Substitutions in a nanobody against a Campylobacter sputorum carrier domain-containing protein

The target was a carrier domain-containing protein from Campylobacter sputorum, possibly a single domain of it.

Target sequence: MDKKIADIVINCLDETVQNYTDLTLKADENTIIFGENGALDSLALVALISEIESEISNKFNKDIILASEKAMSMKNSPFLNVKSLSKFIYEEMNESNGN

Starting nanobody, numbered sequentially along the chain: QVQLVETGGGLVQPGGSLRLSCAASGFDISSRETGWARQVPGKGLEWVSYIYSDGRIVYQDSVKGRFTISRDNAKSTVYLQMNSLKPEDTAVYYCATIKVDYRRAYFHISWGQGTQVTVSS

All structures and binding effects described here were predicted by computation rather than measured.

1. A first look at Phe107→Leu, in the binder's CDR3, suggested that it helped predicted binding. The phenylalanine had lain against the target's Phe34, Ser42, Leu45, Val46, Ala67 and Phe79, a largely nonpolar patch. Leucine gave up Ala67 and Phe79 but kept the rest. Nearby, binder Val100 reached target Ser42, binder Tyr106 met target Phe79, and binder Arg104 formed a hydrogen bond to the backbone of target Met72. The smaller hydrophobic side chain may have let the surrounding loop settle more favorably. This candidate became the reference, the design against which the next was compared.

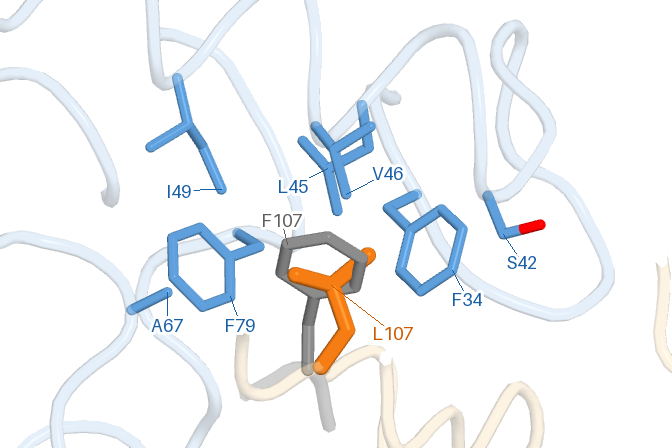
Phe107→Leu among target Phe34, Leu45, Val46 and Phe79, with the old side chain in gray, the new one in orange and target residues in blue. In every panel, a dashed line is a polar contact in that particular model; the text goes by what most predictions agree on, which may be fewer bonds.

2. For the candidate with Ala105→Leu and Leu107→Met, both in CDR3, the predicted strength of binding fell sharply. Leu105 kept alanine's contact with target Phe34 and its backbone hydrogen bond to target Ser77, and added contacts with Ser77 and Leu80. Met107 stayed on the nonpolar patch but lost target Ser42, and the bond from binder Arg104 to target Met72 disappeared. Extra bulk at 105 or a more flexible chain at 107 could have been responsible. The reference was kept.

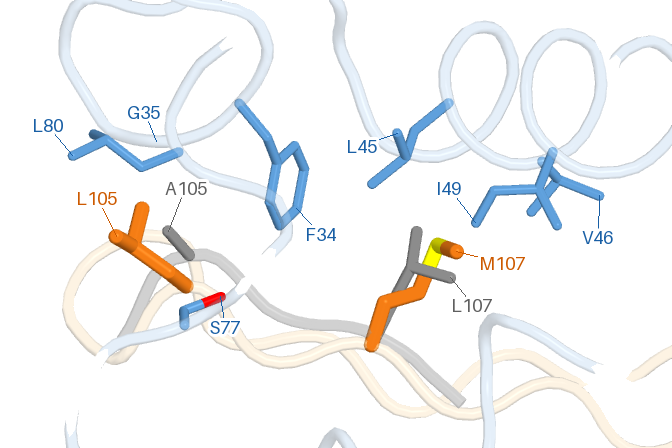
Ala105→Leu and Leu107→Met near target Phe34, Leu45, Val46, Ser77 and Leu80.

3. If Tyr50→His in CDR2 and Tyr102→Leu in CDR3 were made together, the model indicated, binding would probably be compromised. Histidine still touched target Leu43, as tyrosine had. Leu102 retained target Phe34 and Gly35 but lost Asp41 and the hydrogen bonds to the backbones of Glu36 and Ser42. Those bonds were an obvious suspect, but a smaller, more polar ring against Leu43 was also a plausible cost. Neither substitution was retained.

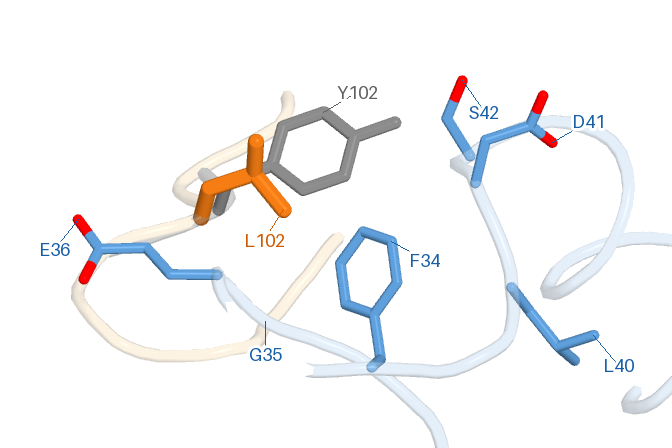
Tyr102→Leu beside target Phe34, Gly35, Glu36, Asp41 and Ser42.

4. On its own, Tyr102→Thr appeared neutral for predicted binding. Threonine touched only target Gly35 and Glu36, giving up tyrosine's contacts with Phe34 and Asp41 along with its hydrogen bonds. These interactions therefore seemed dispensable, which shifted some suspicion for the previous result toward His50, although leucine and threonine need not behave alike. The reference kept Tyr102.

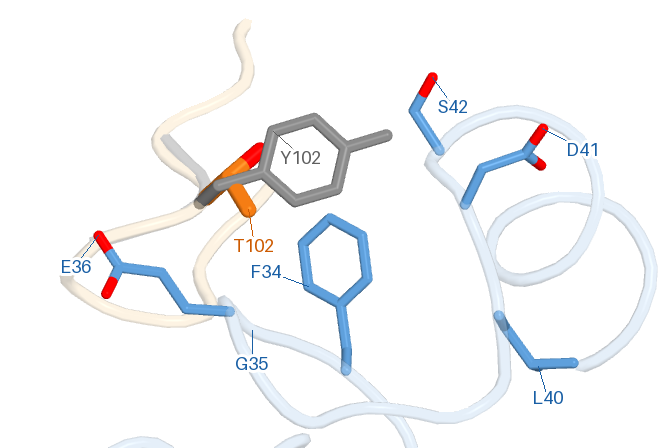
Tyr102→Thr beside target Phe34, Gly35, Glu36 and Asp41.

5. For the CDR3 pair Tyr106→Leu and His108→Ala, the computed strength of binding grew. Leu106 stayed against target Met72 and exchanged Phe79 for Ser77. Ala108 also kept Met72 while releasing target Ser68. Methionine's flexible, nonpolar side chain is well suited to aliphatic partners, and replacing rings that carry polar groups may have eased the fit around it. Neither substitution could be credited separately. Both were carried forward with Leu107 as the new reference.

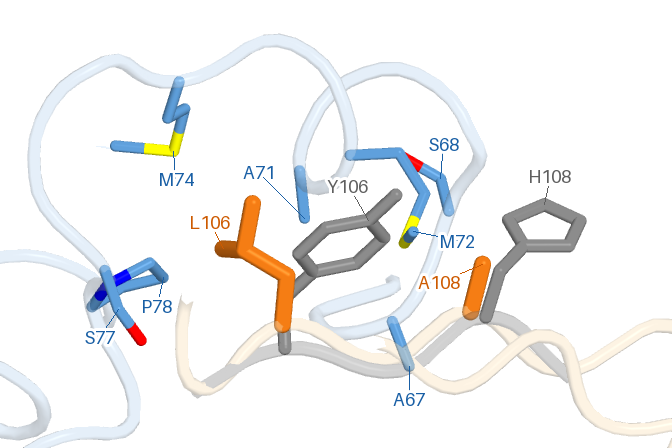
Tyr106→Leu and His108→Ala around target Ser68, Met72 and Ser77.

6. Were Tyr50→Lys and Ala105→Phe introduced, binding would be expected to suffer greatly. Lys50 remained against target Leu43 but brought a charge to that hydrophobic surface. Phe105 preserved alanine's interactions with target Phe34 and Ser77 and added Gly35. Elsewhere, binder Tyr52 lost both its hydrogen bond and its packing with target Asp41, and binder Val100 left target Ser42. Either the charge or the bulky ring might have disturbed these neighbors, and the candidate was set aside.

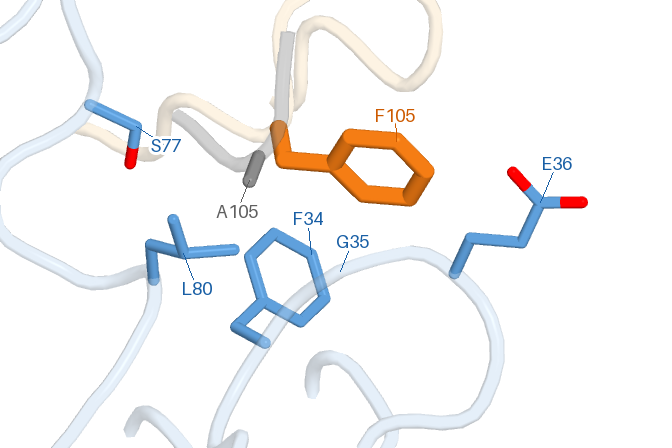
Ala105→Phe near target Phe34, Gly35 and Ser77.

7. Assessed alone, Tyr52→Ser in CDR2 seemed to hurt predicted binding severely. The tyrosine had hydrogen-bonded to target Asp41 while resting against Asp41 and Leu43. Serine made no lasting contact with the target, and binder Val100 again lost target Ser42. Serine also carries a hydroxyl, but it evidently lacked the reach to deliver it and had no ring to cover the leucine. Tyr52 stayed.

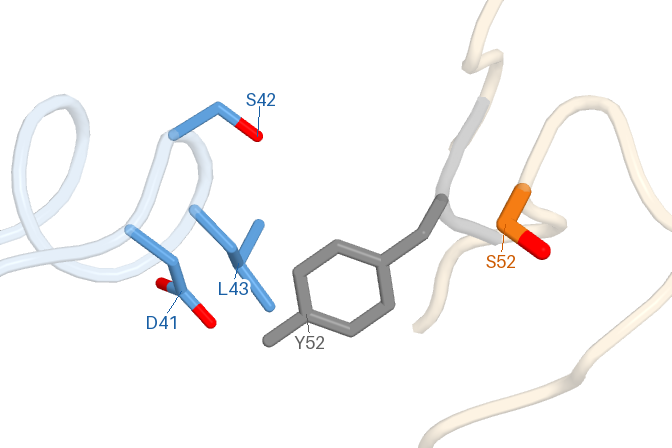
Tyr52→Ser opposite target Asp41, Ser42 and Leu43.

8. With Tyr50→Met and Tyr102→Ala, the modelled strength of binding shrank markedly. Met50 only grazed target Leu43. In the current reference, Tyr102 touched target Phe34 and bonded to the backbone of Ser42, whereas alanine held no stable contact. Binder Tyr52 also lost its packing against target Asp41. Since threonine had been tolerated at 102, poorer coverage of Leu43 was a reasonable explanation, though a cost from alanine could not be excluded. The reference stood.

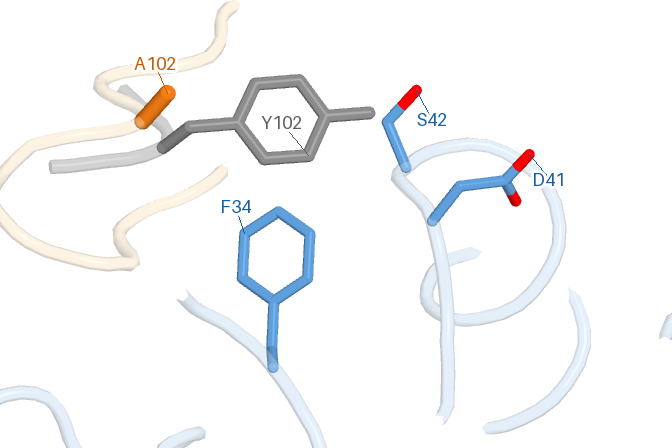
Tyr102→Ala near target Phe34, Asp41 and Ser42.

9. If Tyr52→Val were combined with Asp101→Val in CDR3, binding would probably be badly impaired, according to the prediction. Val52 lost hold of target Asp41 and Leu43, while position 101 merely brushed target Met72 before and after. New hydrogen bonds from binder Tyr102 and Arg104 to the backbones of target Gly35 and Lys75 did not make up the difference. The result resembled that of Ser52, suggesting that a short side chain served poorly there whether polar or nonpolar, although Val101 may have contributed. Both substitutions were dropped.

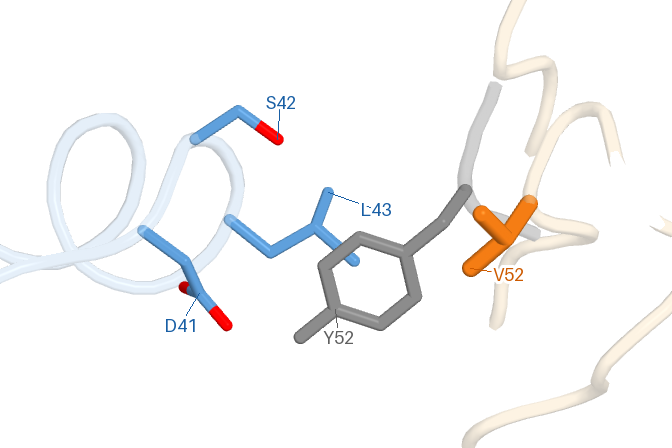
Tyr52→Val opposite target Asp41, Ser42 and Leu43.

10. An evaluation of Val100→Pro with Leu107→Thr, both in CDR3, pointed to much weaker predicted binding. The candidate could not be placed reliably on the target, so its contacts were unknown. In the reference, both residues had touched target Phe34 and Ser42, with Leu107 extending to Leu45 and Val46. Proline restricts the backbone and threonine is shorter and more polar than leucine, so either might have undermined this hydrophobic cluster. The reference was unchanged.

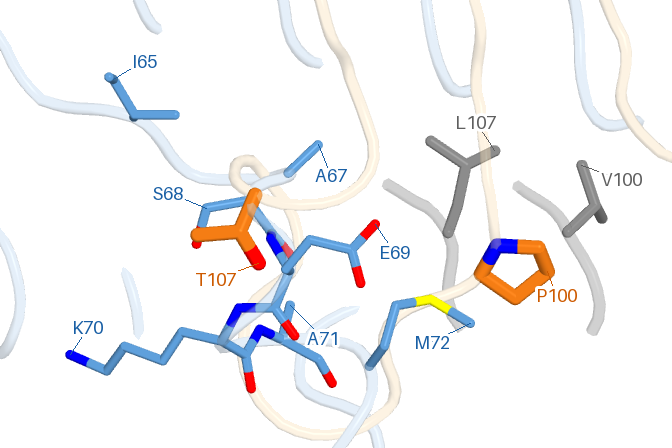
Val100→Pro and Leu107→Thr, with the variant laid onto the earlier design's pose and target Ile65, Ala67, Glu69 and Met72 drawn.

11. For the Arg103→Trp candidate, altered in CDR3, the predicted strength of binding persisted. Arginine had made only glancing contact with target Glu36, and tryptophan found no steady partner. Binder Arg32 gained a salt bridge with target Glu69, and binder Tyr102 moved its hydrogen bond from the backbone of target Ser42 to that of Gly35, without an evident net benefit. Position 103 appeared peripheral, and arginine was kept.

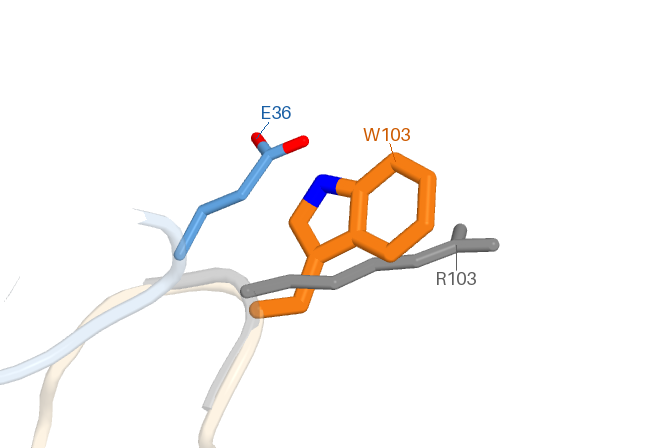
Arg103→Trp near target Glu36.

12. Had Leu106→Phe and Ala108→Pro been adopted, computed binding would probably have been far weaker. Both new residues still met target Met72, but position 106 lost target Ser77. Other CDR3 interactions also lapsed: binder Val100 with target Phe34, binder Leu107 with target Ser42, and the bond from binder Arg104 to the backbone of target Met72. These scattered losses suggested a change in loop shape, which the returning aromatic ring or the rigid proline could have caused. Leu106 and Ala108 remained.

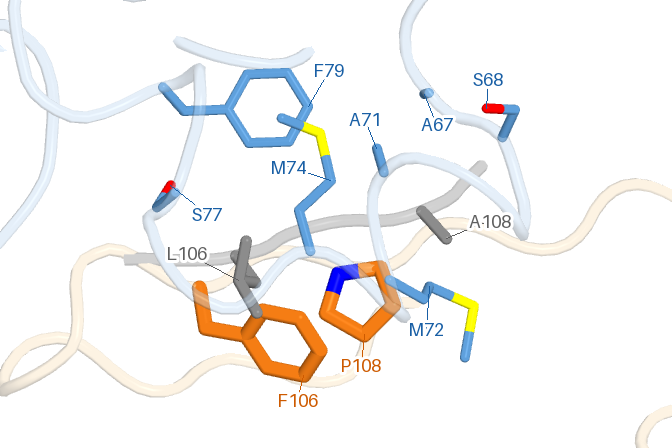
Leu106→Phe and Ala108→Pro around target Met72, Ser77 and Phe79.

13. Taken together, Tyr50→Phe and Leu107→Tyr seemed to harm predicted binding greatly. Phe50 kept target Leu43. Tyr107 lost packing with target Val46 but reached Ile49, Ala67 and Phe79 and hydrogen-bonded to the backbones of Ser42 and Val46. Meanwhile, Trp47 of the binder's framework came away from target Val46 and Ala47, and binder Tyr52 no longer rested on target Asp41. The larger ring may have won its contacts at the expense of the wider fit, in keeping with the earlier preference for leucine over phenylalanine. The missing hydroxyl at 50 could also have mattered. The candidate was not kept.

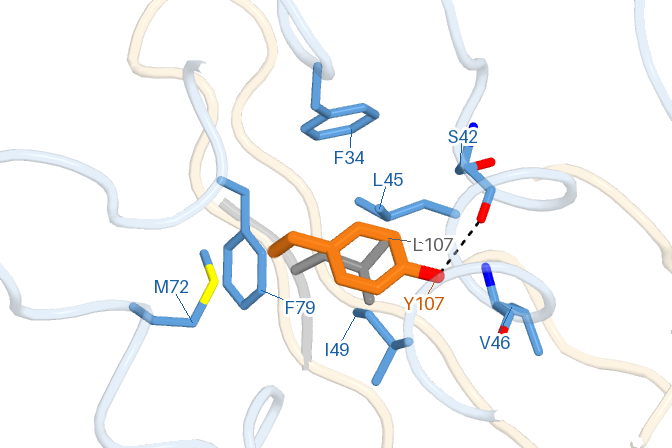
Leu107→Tyr among target Phe34, Ser42, Val46, Ile49 and Phe79.

14. For Tyr52→Lys alone, the expected strength of binding dropped steeply. Lysine might in principle have paired with target Asp41, but it formed no such bridge and only skimmed Ser42 and Leu43. Binder Val100 lost target Ser42, as with the other substitutions at 52. Length and a complementary charge apparently could not replace a rigid ring that both covered Leu43 and positioned a hydroxyl at Asp41. The tyrosine was retained.

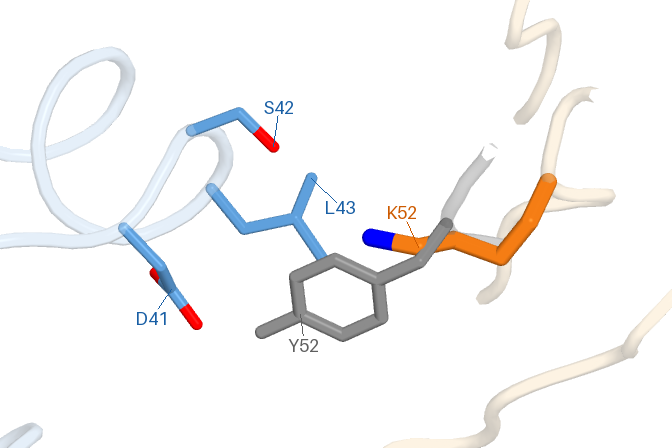
Tyr52→Lys opposite target Asp41, Ser42 and Leu43.

15. If Val58→Met in CDR2 were made with Tyr102→Trp, predicted binding would probably be left much as it was. Valine had scarcely reached target Leu43, whereas methionine lay against both Leu43 and Tyr20. Trp102 kept target Phe34 and added Gly35 but lacked the hydrogen bond to the Ser42 backbone. Gains and losses may have cancelled, or both positions may simply have been permissive. The reference was not replaced.

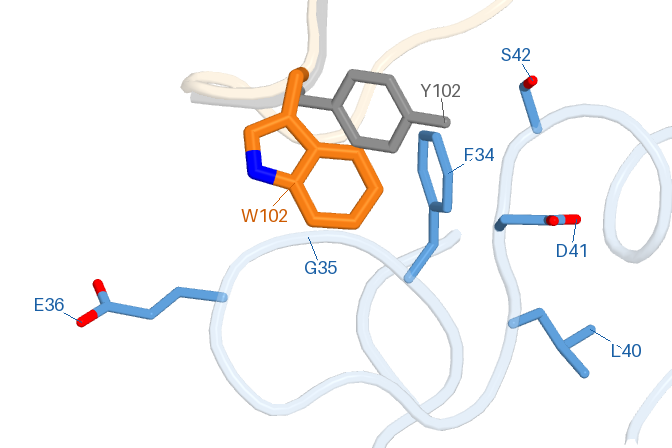
Tyr102→Trp beside target Phe34, Gly35 and Ser42.

16. Examined singly, Ala108→Met seemed to make little difference to modelled binding. Methionine kept target Met72 and extended to Ser68 and Glu69, while binder Val100 and Tyr102 lost their respective contact and hydrogen bond with target Ser42. There was evidently room for a longer side chain, so small size alone was unlikely to explain the earlier gain involving Ala108. The alanine stayed.

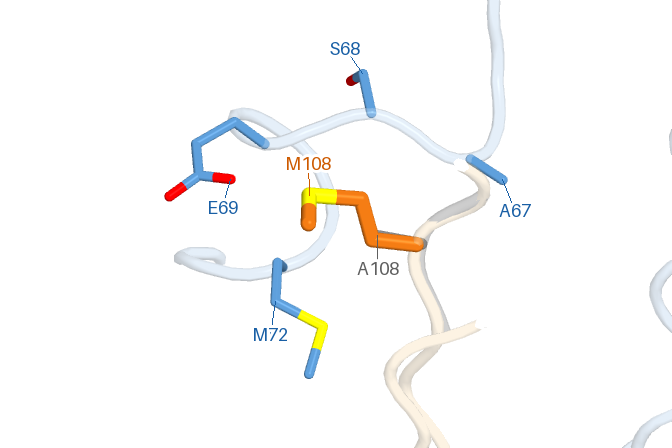
Ala108→Met near target Ser68, Glu69 and Met72.

The best design overall was candidate 5, which carried Phe107→Leu, Tyr106→Leu and His108→Ala. It was predicted to bind far better than the starting nanobody, with a confidently modelled interface.

Final sequence: QVQLVETGGGLVQPGGSLRLSCAASGFDISSRETGWARQVPGKGLEWVSYIYSDGRIVYQDSVKGRFTISRDNAKSTVYLQMNSLKPEDTAVYYCATIKVDYRRALLAISWGQGTQVTVSS

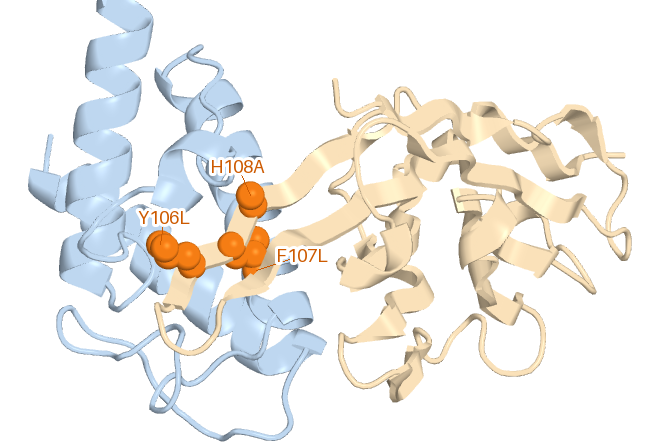
The whole final complex, with the target in pale blue, the binder in pale orange and the side chains that differ from the start as orange spheres.

For this target, the predictions favored a compact, largely aliphatic CDR3 surface. Leucine at binder position 107 suited the patch formed by target Phe34, Ser42, Leu45 and Val46, with binder Val100 alongside. Leucine at 106 and alanine at 108 suited target Met72, although methionine was also accepted at 108. Binder Ala105 lay against target Phe34 and bonded through its backbone to Ser77. In CDR2, the clearest preference was for Tyr52, which spanned target Asp41 and Leu43, with Tyr50 beside it on Leu43.

Other binder residues supported the final model but were never varied. Trp47 covered target Tyr20, Leu43, Val46 and Ala47, and Glu33 hydrogen-bonded to target Ser42. Lys99 formed a salt bridge with target Glu69, and Ile109 paired backbone to backbone with target Ala67.

Binder positions 102 and 103 tolerated some very different side chains. The predictions argued against short or charged replacements for Tyr52 and against an aromatic ring at 107. They also disfavored replacing Tyr50, enlarging Ala105, placing methionine or threonine at 107, returning a ring to 106 and introducing proline at 100 or 108, though that evidence came only from paired substitutions. Throughout, additional contacts at one position were a poor guide to predicted binding, and the favored substitutions were those that appeared to leave the neighboring residues well seated.